Interviewer: The target is bacterial gluconokinase: MIYIVMGVSGSGKSTVGDLLSKELSLPFYDADDFHFPESIEKMAKGIPLTDDDRNPWLSLLAINIAQWEAKGGAVLACSALKESYRDILRSTTENVVQFIYLKGTQALLATRLRSRSSHFMPESLLESQLSTLEPPEQAITVLLDNTLENIIFEILKEINQ

The starting design is a nanobody: QWQLVESGGGLVQAGGSLRLSCTASGFTVSEHNNGWYRQTAGNEREWVAFILKGDGTLYADSVKGRFTISRDNAKNTVYLQMNSLKPEDTAVYYCATARRLSSSYIYYWGQGTPVTVSS

Co-folded model of the target and the binder:
């Protein structure tokens, strides 16, 4: 089983994903470690990625997902904001991908961003990501208005059903 | 302090081979994305080959099938094996590490190693 922890930037995908991987005794990967050099250069210059930039990156991830499943599974942190992106991520395997959606209200996420001194994500970027987000219908959905411990407990409870 | 030191450049005839080495200090190469770039006089640097933290490899179209990137974690070193060299491969070759930040990347560069391919 490949577990994909998804949500907007600042939702805690890597924190939740890393802790979940330890609980499941699975390797943890971050999709942002898989960008092509052209996309890395764009991001280093502050240039936004397009869907043409994302498609090869998502295809590379889908190939790796099949390899990770063959080796016993993994946890992947990936924003995966659109259904079309999620379709690509599950395209190389049959029924072995479980999305875990970290859901927060705009108000909650904006409040957390204002309180962070070490992360510079303007509220306009948050609004853009939330407007891009197509909430998944087939996912474990957990609310971010909770402690990290309770978020992990709810995820593990749903996985064991 | 993060440092990268390239070696292995030189003069070679067309059709020949070279192996470039990039030894890192201050960090572990396997924890980051690493790559080789090249630059000719008066032009911008272009990427040549990339090895991802997850060991996936990527190549520019101009070098596919001729160049191989690899990593030796015990030596903290990244290699570029260059085969079937062409005069067009003449450039200064730079090793780079792309360190991921929350929403961006920063690059660390070596000093470069010159490669000349004679016709």
């Amino acid at each position: 089983m490949i577990y994909i922890v998804m949500g907007v930037s600042g939702s805690g995908k890597s924190t939740v994903g890393d802790l979940l991987s330890k609980e499941l005794s699975l390797p943890f990967y971050d999709a942002d470690d898989f960008h092509f050099p052209e996309s890395i250069e764009k991001m280093a210059k502050g240039i936004p990625l397009t869907d043409d930039d994302r498609n090869p990156w998502l295809s590379l991830l889908a190939i790796n997902i099949a390899q990770w499943e063959a080796k016993g599974g993994a946890v992947l942190a990936c924003s995966a904001l659109k259904e079309s992106y999620r379709d690509i991520l599950r395209s190389t395997t049959e029924n072995v991908v479980q999305f875990i959606y970290l859901k927060g209200t705009q108000a909650l996420l904006a409040t957390r961003l204002r309180s962070r001194s070490s992360h510079f994500m303007p509220e306009s970027l948050l609004e853009s990501q939330l407007s891009t987000l197509e909430p998944p219908e087939q996912a474990i959905t957990v609310l971010l208005d909770n402690t990290l411990e309770n978020i992990i407990f709810e995820i593990l409870k749903e996985i064991n059903q | 302090q993060w440092q990268l030191v390239e070696s292995g450049g030189g003069l070679v005839q067309a059709g020949g081979s070279l192996r470039l080495s990039c030894t890192a200090s201050g960090f572990t190469v396997s924890e980051h994305n690493n790559g080789w770039y090249r630059q000719t006089a008066g032009n911008e640097r272009e990427w040549v080959a990339f090895i991802l933290k997850g060991d996936g490899t990527l190549y520019a179209d101009s070098v596919k099938g001729r160049f191989t990137i690899s990593r030796d974690n015990a030596k903290n070193t990244v290699y570029l094996q260059m085969n079937s060299l062409k005069p067009e491969d003449t450039a200064v070759y730079y090793c780079a590490t792309a360190r991921r930040l929350s929403s961006s990347y920063i690059y660390y560069w070596g000093q470069g190693t010159p490669v000349t391919v004679s016709s």

How does it sit?

Designer: Numbering each chain sequentially, its CDR2 loop covers target Asp33 through Ile40, while framework Tyr37 and Trp47 meet the target's short helix beginning at Pro37. CDR3 lies against that helix too, and its Arg100 forms salt bridges with target Asp30, Asp32 and Asp33. All structures and binding changes here are computed predictions, not observations.

Interviewer: What does the first step, Y107F, do?

Designer: CDR3's Tyr107 rests against target Ile40, Glu41 and Ala44. Removing its hydroxyl is predicted to be helpful, giving a new running best. Phenylalanine keeps those contacts, and binder Tyr37 settles against target Glu41. The ring alone seems sufficient here.

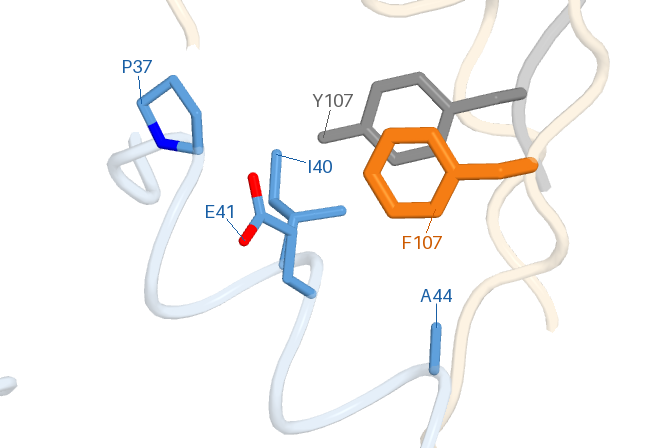
Y107F beside target Ile40, Glu41 and Ala44, with the old side chain gray, the new orange and target residues blue. Only one of the repeated predictions is pictured each time, with dashes for its possible hydrogen bonds; a bond that most other predictions lack is treated as absent in the text.

Interviewer: And A98I+L101I?

Designer: In CDR3, Ala98 grazes target Ile40 and Leu101 touches target His119. Predicted affinity rises, and both changes carry forward. Ile98 still only grazes, and Ile101 has no stable partner. Binder Asn33 gains a hydrogen bond to target Asp33's backbone and binder Leu58 reaches target Leu60, but links to target Glu41 and Asp32 are lost. The contacts offer no clear explanation.

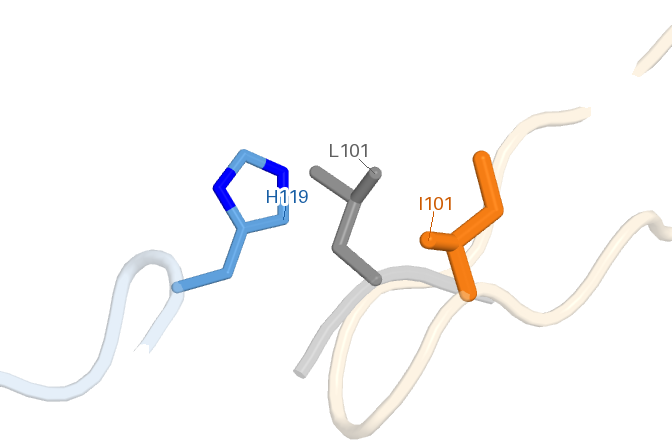
L101I beside target His119.

Interviewer: What about G54V+G56I+L58F in CDR2?

Designer: Neither glycine has a lasting contact, while Leu58 touches target Phe36 and Leu60. Predicted binding is improved, making this the running best. Val54 meets target Asp33 and Phe34, Ile56 meets target Phe34 and Leu60, and Phe58 meets target Phe36 and Pro37. Covering this largely hydrophobic patch probably helps, though no single change can take the credit.

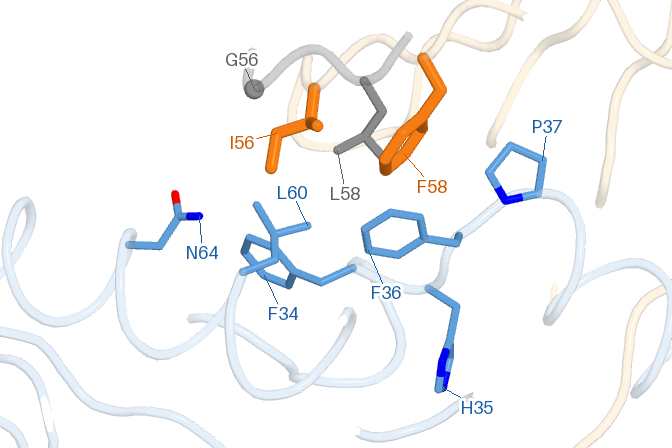
L58F and G56I near target Phe34, Phe36, Pro37 and Leu60.

Interviewer: How does L52Y fare?

Designer: CDR2's Leu52 lies against target Phe34. Predicted affinity falls sharply, so leucine stays. Tyrosine touches target Asp33, Phe34 and His35, hydrogen-bonding to the latter's backbone, but binder Val54 loses target Asp33. The larger ring may push its neighbours out of place.

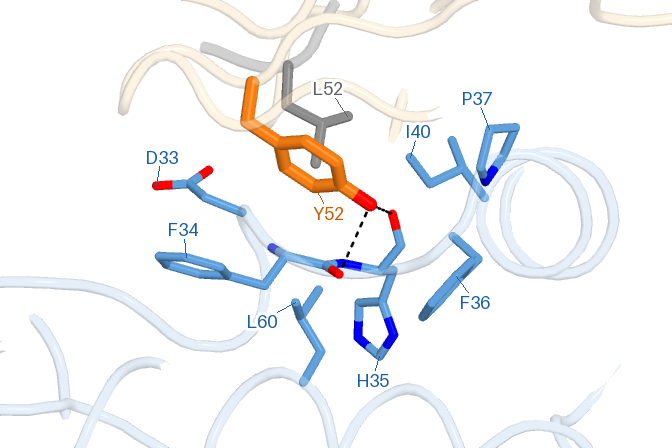
L52Y beside target Asp33, Phe34 and His35.

Interviewer: What happens with N33I+L52S+F58I?

Designer: CDR1's Asn33 skims target Ile40, Leu52 contacts target Phe34, and Phe58 covers target Phe36 and Pro37. The combination is predicted to be very harmful and is dropped. Both isoleucines keep their predecessors' contacts, but Ser52 loses target Phe34 and only brushes Asp33. That lost packing is a plausible cause, though it is not isolated.

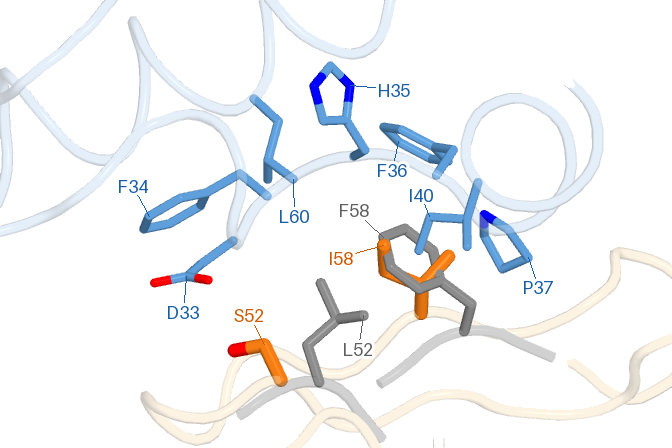
F58I and L52S near target Asp33, Phe34, Phe36 and Pro37.

Interviewer: And K53R+F58M?

Designer: CDR2's Lys53 now hardly reaches target Asp33, and Phe58 sits on target Phe36 and Pro37. Predicted binding is essentially unchanged, so the running best stands. Arginine makes a salt bridge with that aspartate, and methionine keeps the ring's partners. Perhaps the bridge adds little, or the changes offset each other.

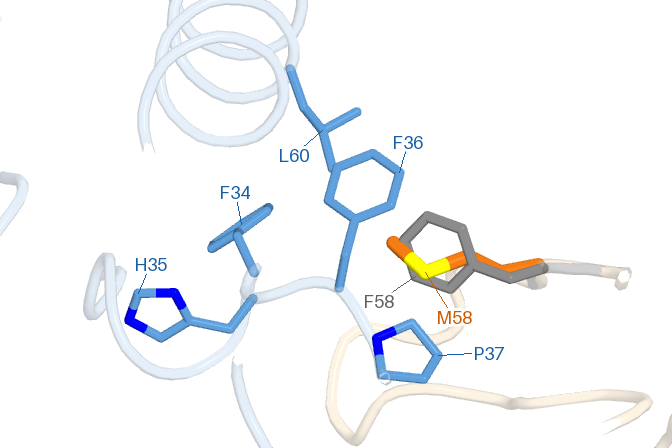
F58M beside target Phe36 and Pro37.

Interviewer: What comes of F58L+Y105E?

Designer: Phe58 has those same partners, while CDR3's Tyr105 touches target Ile40 and Met43 and hydrogen-bonds to target Asp32's backbone. Predicted binding is reduced, and neither change is kept. Leucine retains the contacts at 58. Glutamate lies against target Ile40, Met43 and Ala44 without that bond. A negative charge may be unwelcome on a nonpolar surface near aspartates, although leucine could contribute too.

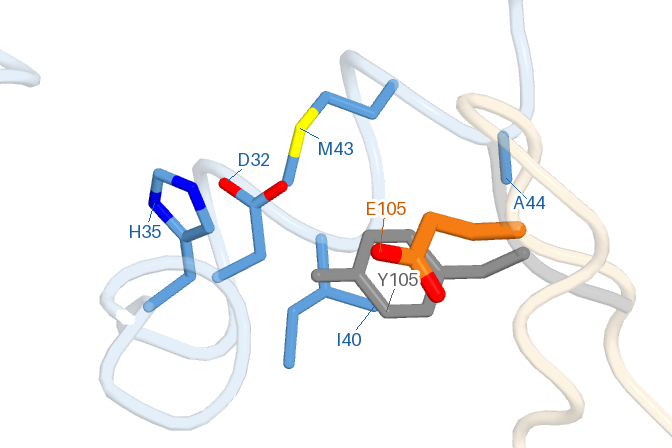
Y105E near target Asp32, Ile40, Met43 and Ala44.

Interviewer: What does I98V do?

Designer: Binder Ile98 only skims target Ile40. Shortening it is predicted to be harmless but no gain, so isoleucine remains. Valine nestles against target Ile40 while binder Phe50 loses it, apparently an even trade.

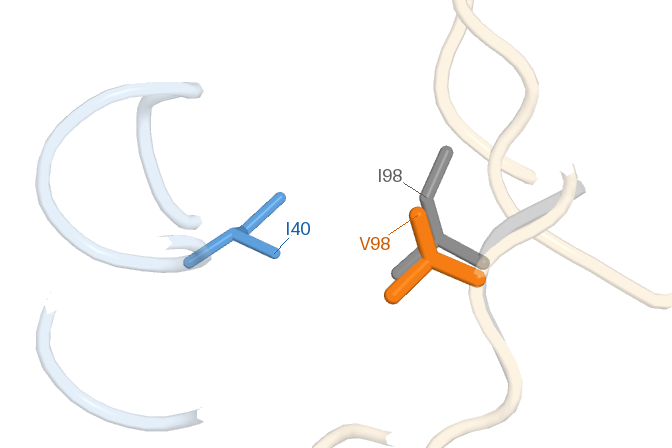
I98V beside target Ile40.

Interviewer: How about L52H?

Designer: This replaces the leucine resting on target Phe34. Predicted binding is greatly reduced, and the change is discarded. Histidine keeps that contact and hydrogen-bonds to target His35's backbone, yet binder Val54 again loses target Asp33. As with tyrosine, a new bond seems unable to make up for losing leucine's nonpolar fit.

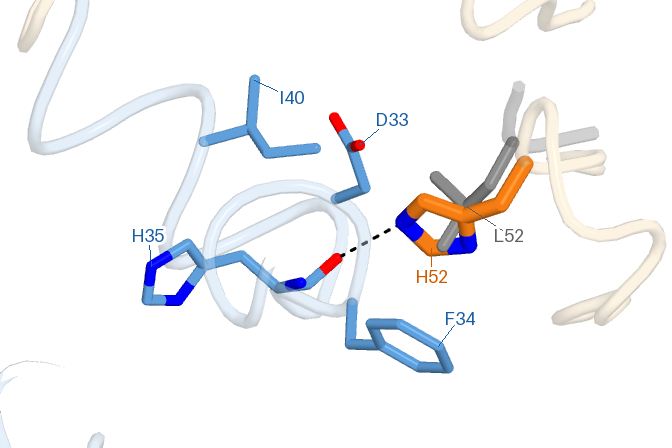
L52H near target Asp33, Phe34 and His35.

Interviewer: And the step with L52I+I98F+Y105T?

Designer: Leu52 meets target Phe34, Ile98 grazes target Ile40, and Tyr105 holds target Asp32, Ile40 and Met43. Predicted affinity falls steeply, leaving the running best in place. The complex cannot be placed reliably, so contacts cannot explain the loss or single out a change.

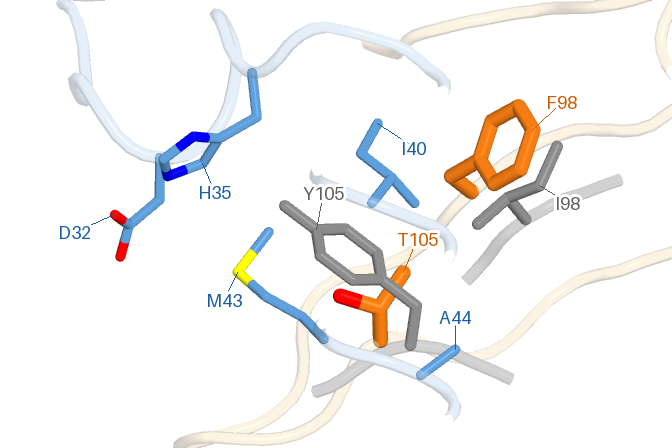
Y105T and I98F with target Asp32, Ile40 and Met43.

Interviewer: What about Y105I?

Designer: Tyr105 bonds to target Asp32's backbone and leans on target Ile40 and Met43. The swap leaves predicted binding about unchanged and is not adopted. Isoleucine touches target Met43 and Ala44, while binder Ile98 closes on target Ile40. The hydrogen bond appears dispensable when nonpolar packing remains.

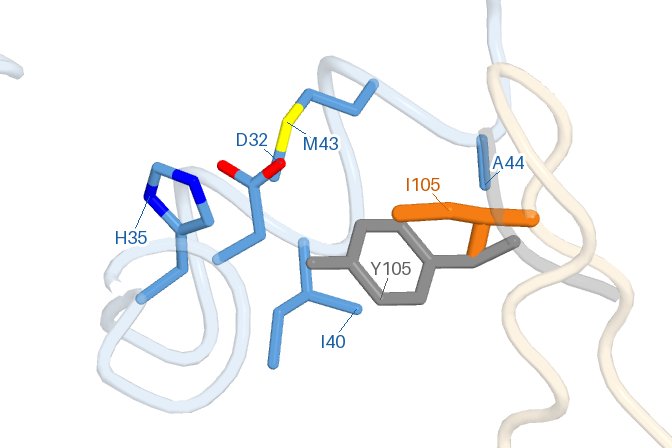
Y105I near target Ile40, Met43 and Ala44.

Interviewer: Where does V54K+R100Y lead?

Designer: Val54 touches target Asp33 and Phe34. Arg100 pairs with target Asp30 and Asp33 and rests against Asp32. This step is predicted to be strongly harmful and is set aside. Lys54 contacts target Tyr29 and Phe34, and Tyr100 hydrogen-bonds to target Asp32, but the salt bridges vanish. Losing the positive charge at this acidic cluster probably matters, though the lysine may share the blame.

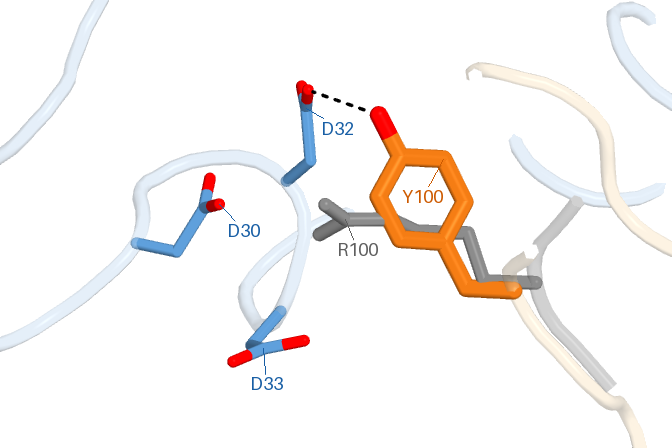
R100Y beside target Asp30, Asp32 and Asp33.

Interviewer: What happens with the reversal, F107Y?

Designer: Phe107 now lies on target Ile40 and Ala44. Predicted affinity holds roughly level, and phenylalanine stays. Tyrosine keeps both contacts and bonds to target Glu41's backbone, while binder Tyr37 loses its hold on that glutamate. Phenylalanine's earlier advantage may depend on the surrounding sequence.

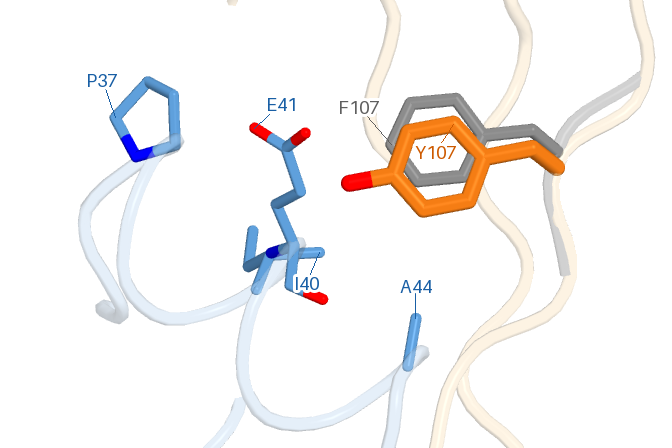
F107Y beside target Ile40, Glu41 and Ala44.

Interviewer: And Y105L?

Designer: The tyrosine's partners are again target Asp32, Ile40 and Met43. Leucine is predicted to be harmless, without displacing the running best. It covers target Ile40, Met43 and Ala44, further suggesting that hydrophobic contact matters more here than an aromatic ring.

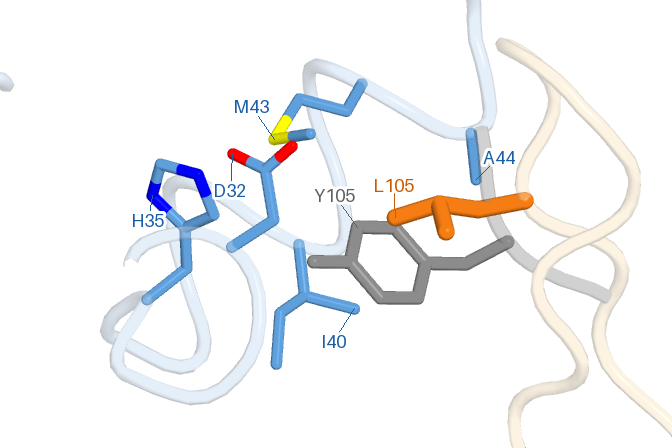
Y105L near target Ile40, Met43 and Ala44.

Interviewer: How does F58K+Y105H+F107Y fare?

Designer: Phe58 touches target Phe36 and Pro37, Tyr105 target Asp32, Ile40 and Met43, and Phe107 target Ile40 and Ala44. Predicted affinity falls, so none carries forward. Lysine trades target Pro37 for a salt bridge with target Glu38, histidine loses the backbone bond, and Tyr107 preserves the packing. Since F107Y alone is about neutral, added polarity at binder positions 58 or 105 is the likelier cause.

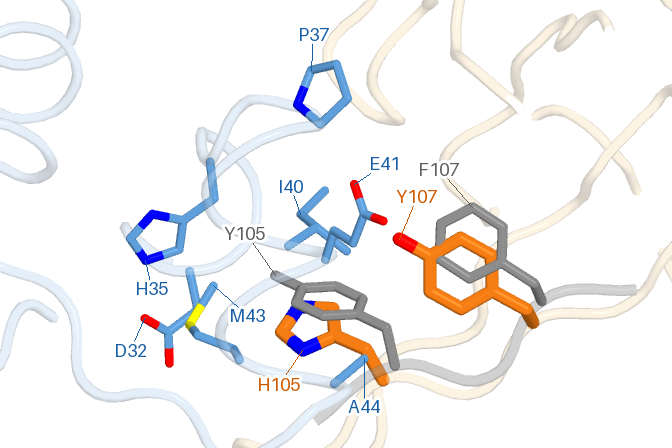
Y105H and F107Y near target Asp32, Ile40, Met43 and Ala44.

Interviewer: Which design is best overall?

Designer: The one from the third step, carrying G54V+G56I+L58F+A98I+L101I+Y107F. Its predicted binding is greatly improved over the start, and its interface is modelled with confidence. Its sequence is: QWQLVESGGGLVQAGGSLRLSCTASGFTVSEHNNGWYRQTAGNEREWVAFILKVDITFYADSVKGRFTISRDNAKNTVYLQMNSLKPEDTAVYYCATIRRISSSYIFYWGQGTPVTVSS

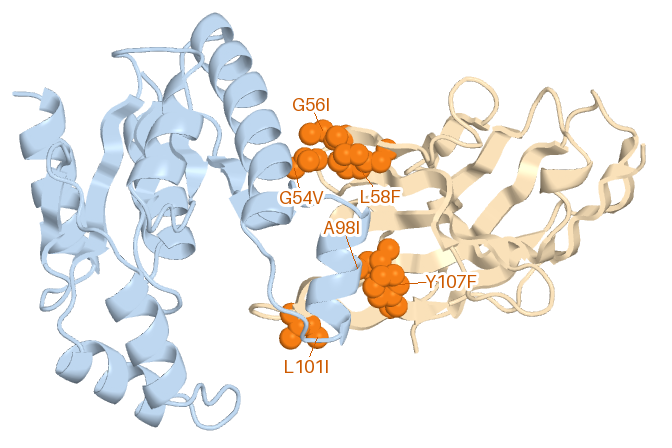
The final complex, with the target pale blue, the binder pale orange and side chains that differ from the start as orange spheres.

Interviewer: What does this target want from a binder?

Designer: The predictions favor hydrophobic coverage of target Phe34, Phe36, Pro37 and Leu60, supplied by binder Leu52, Val54, Ile56 and Phe58. Leucine at 52 looks especially important, since every design replacing it fares far worse. They also appear to favor a positive side chain, binder Arg100, at the target's aspartate cluster.

Along the target helix, binder Tyr37, Trp47, Phe50 and Ser104 make contacts, though no step tests them. Binder position 105 accepts tyrosine, leucine or isoleucine, 107 takes phenylalanine or tyrosine, and 98 takes isoleucine or valine.

The predictions argue against polar rings at binder position 52. Less certainly, because the changes come in groups, they discourage charged or smaller polar residues at 54, 58 and 105. An added hydrogen bond or salt bridge is not expected to make up for disturbed nonpolar packing on this surface.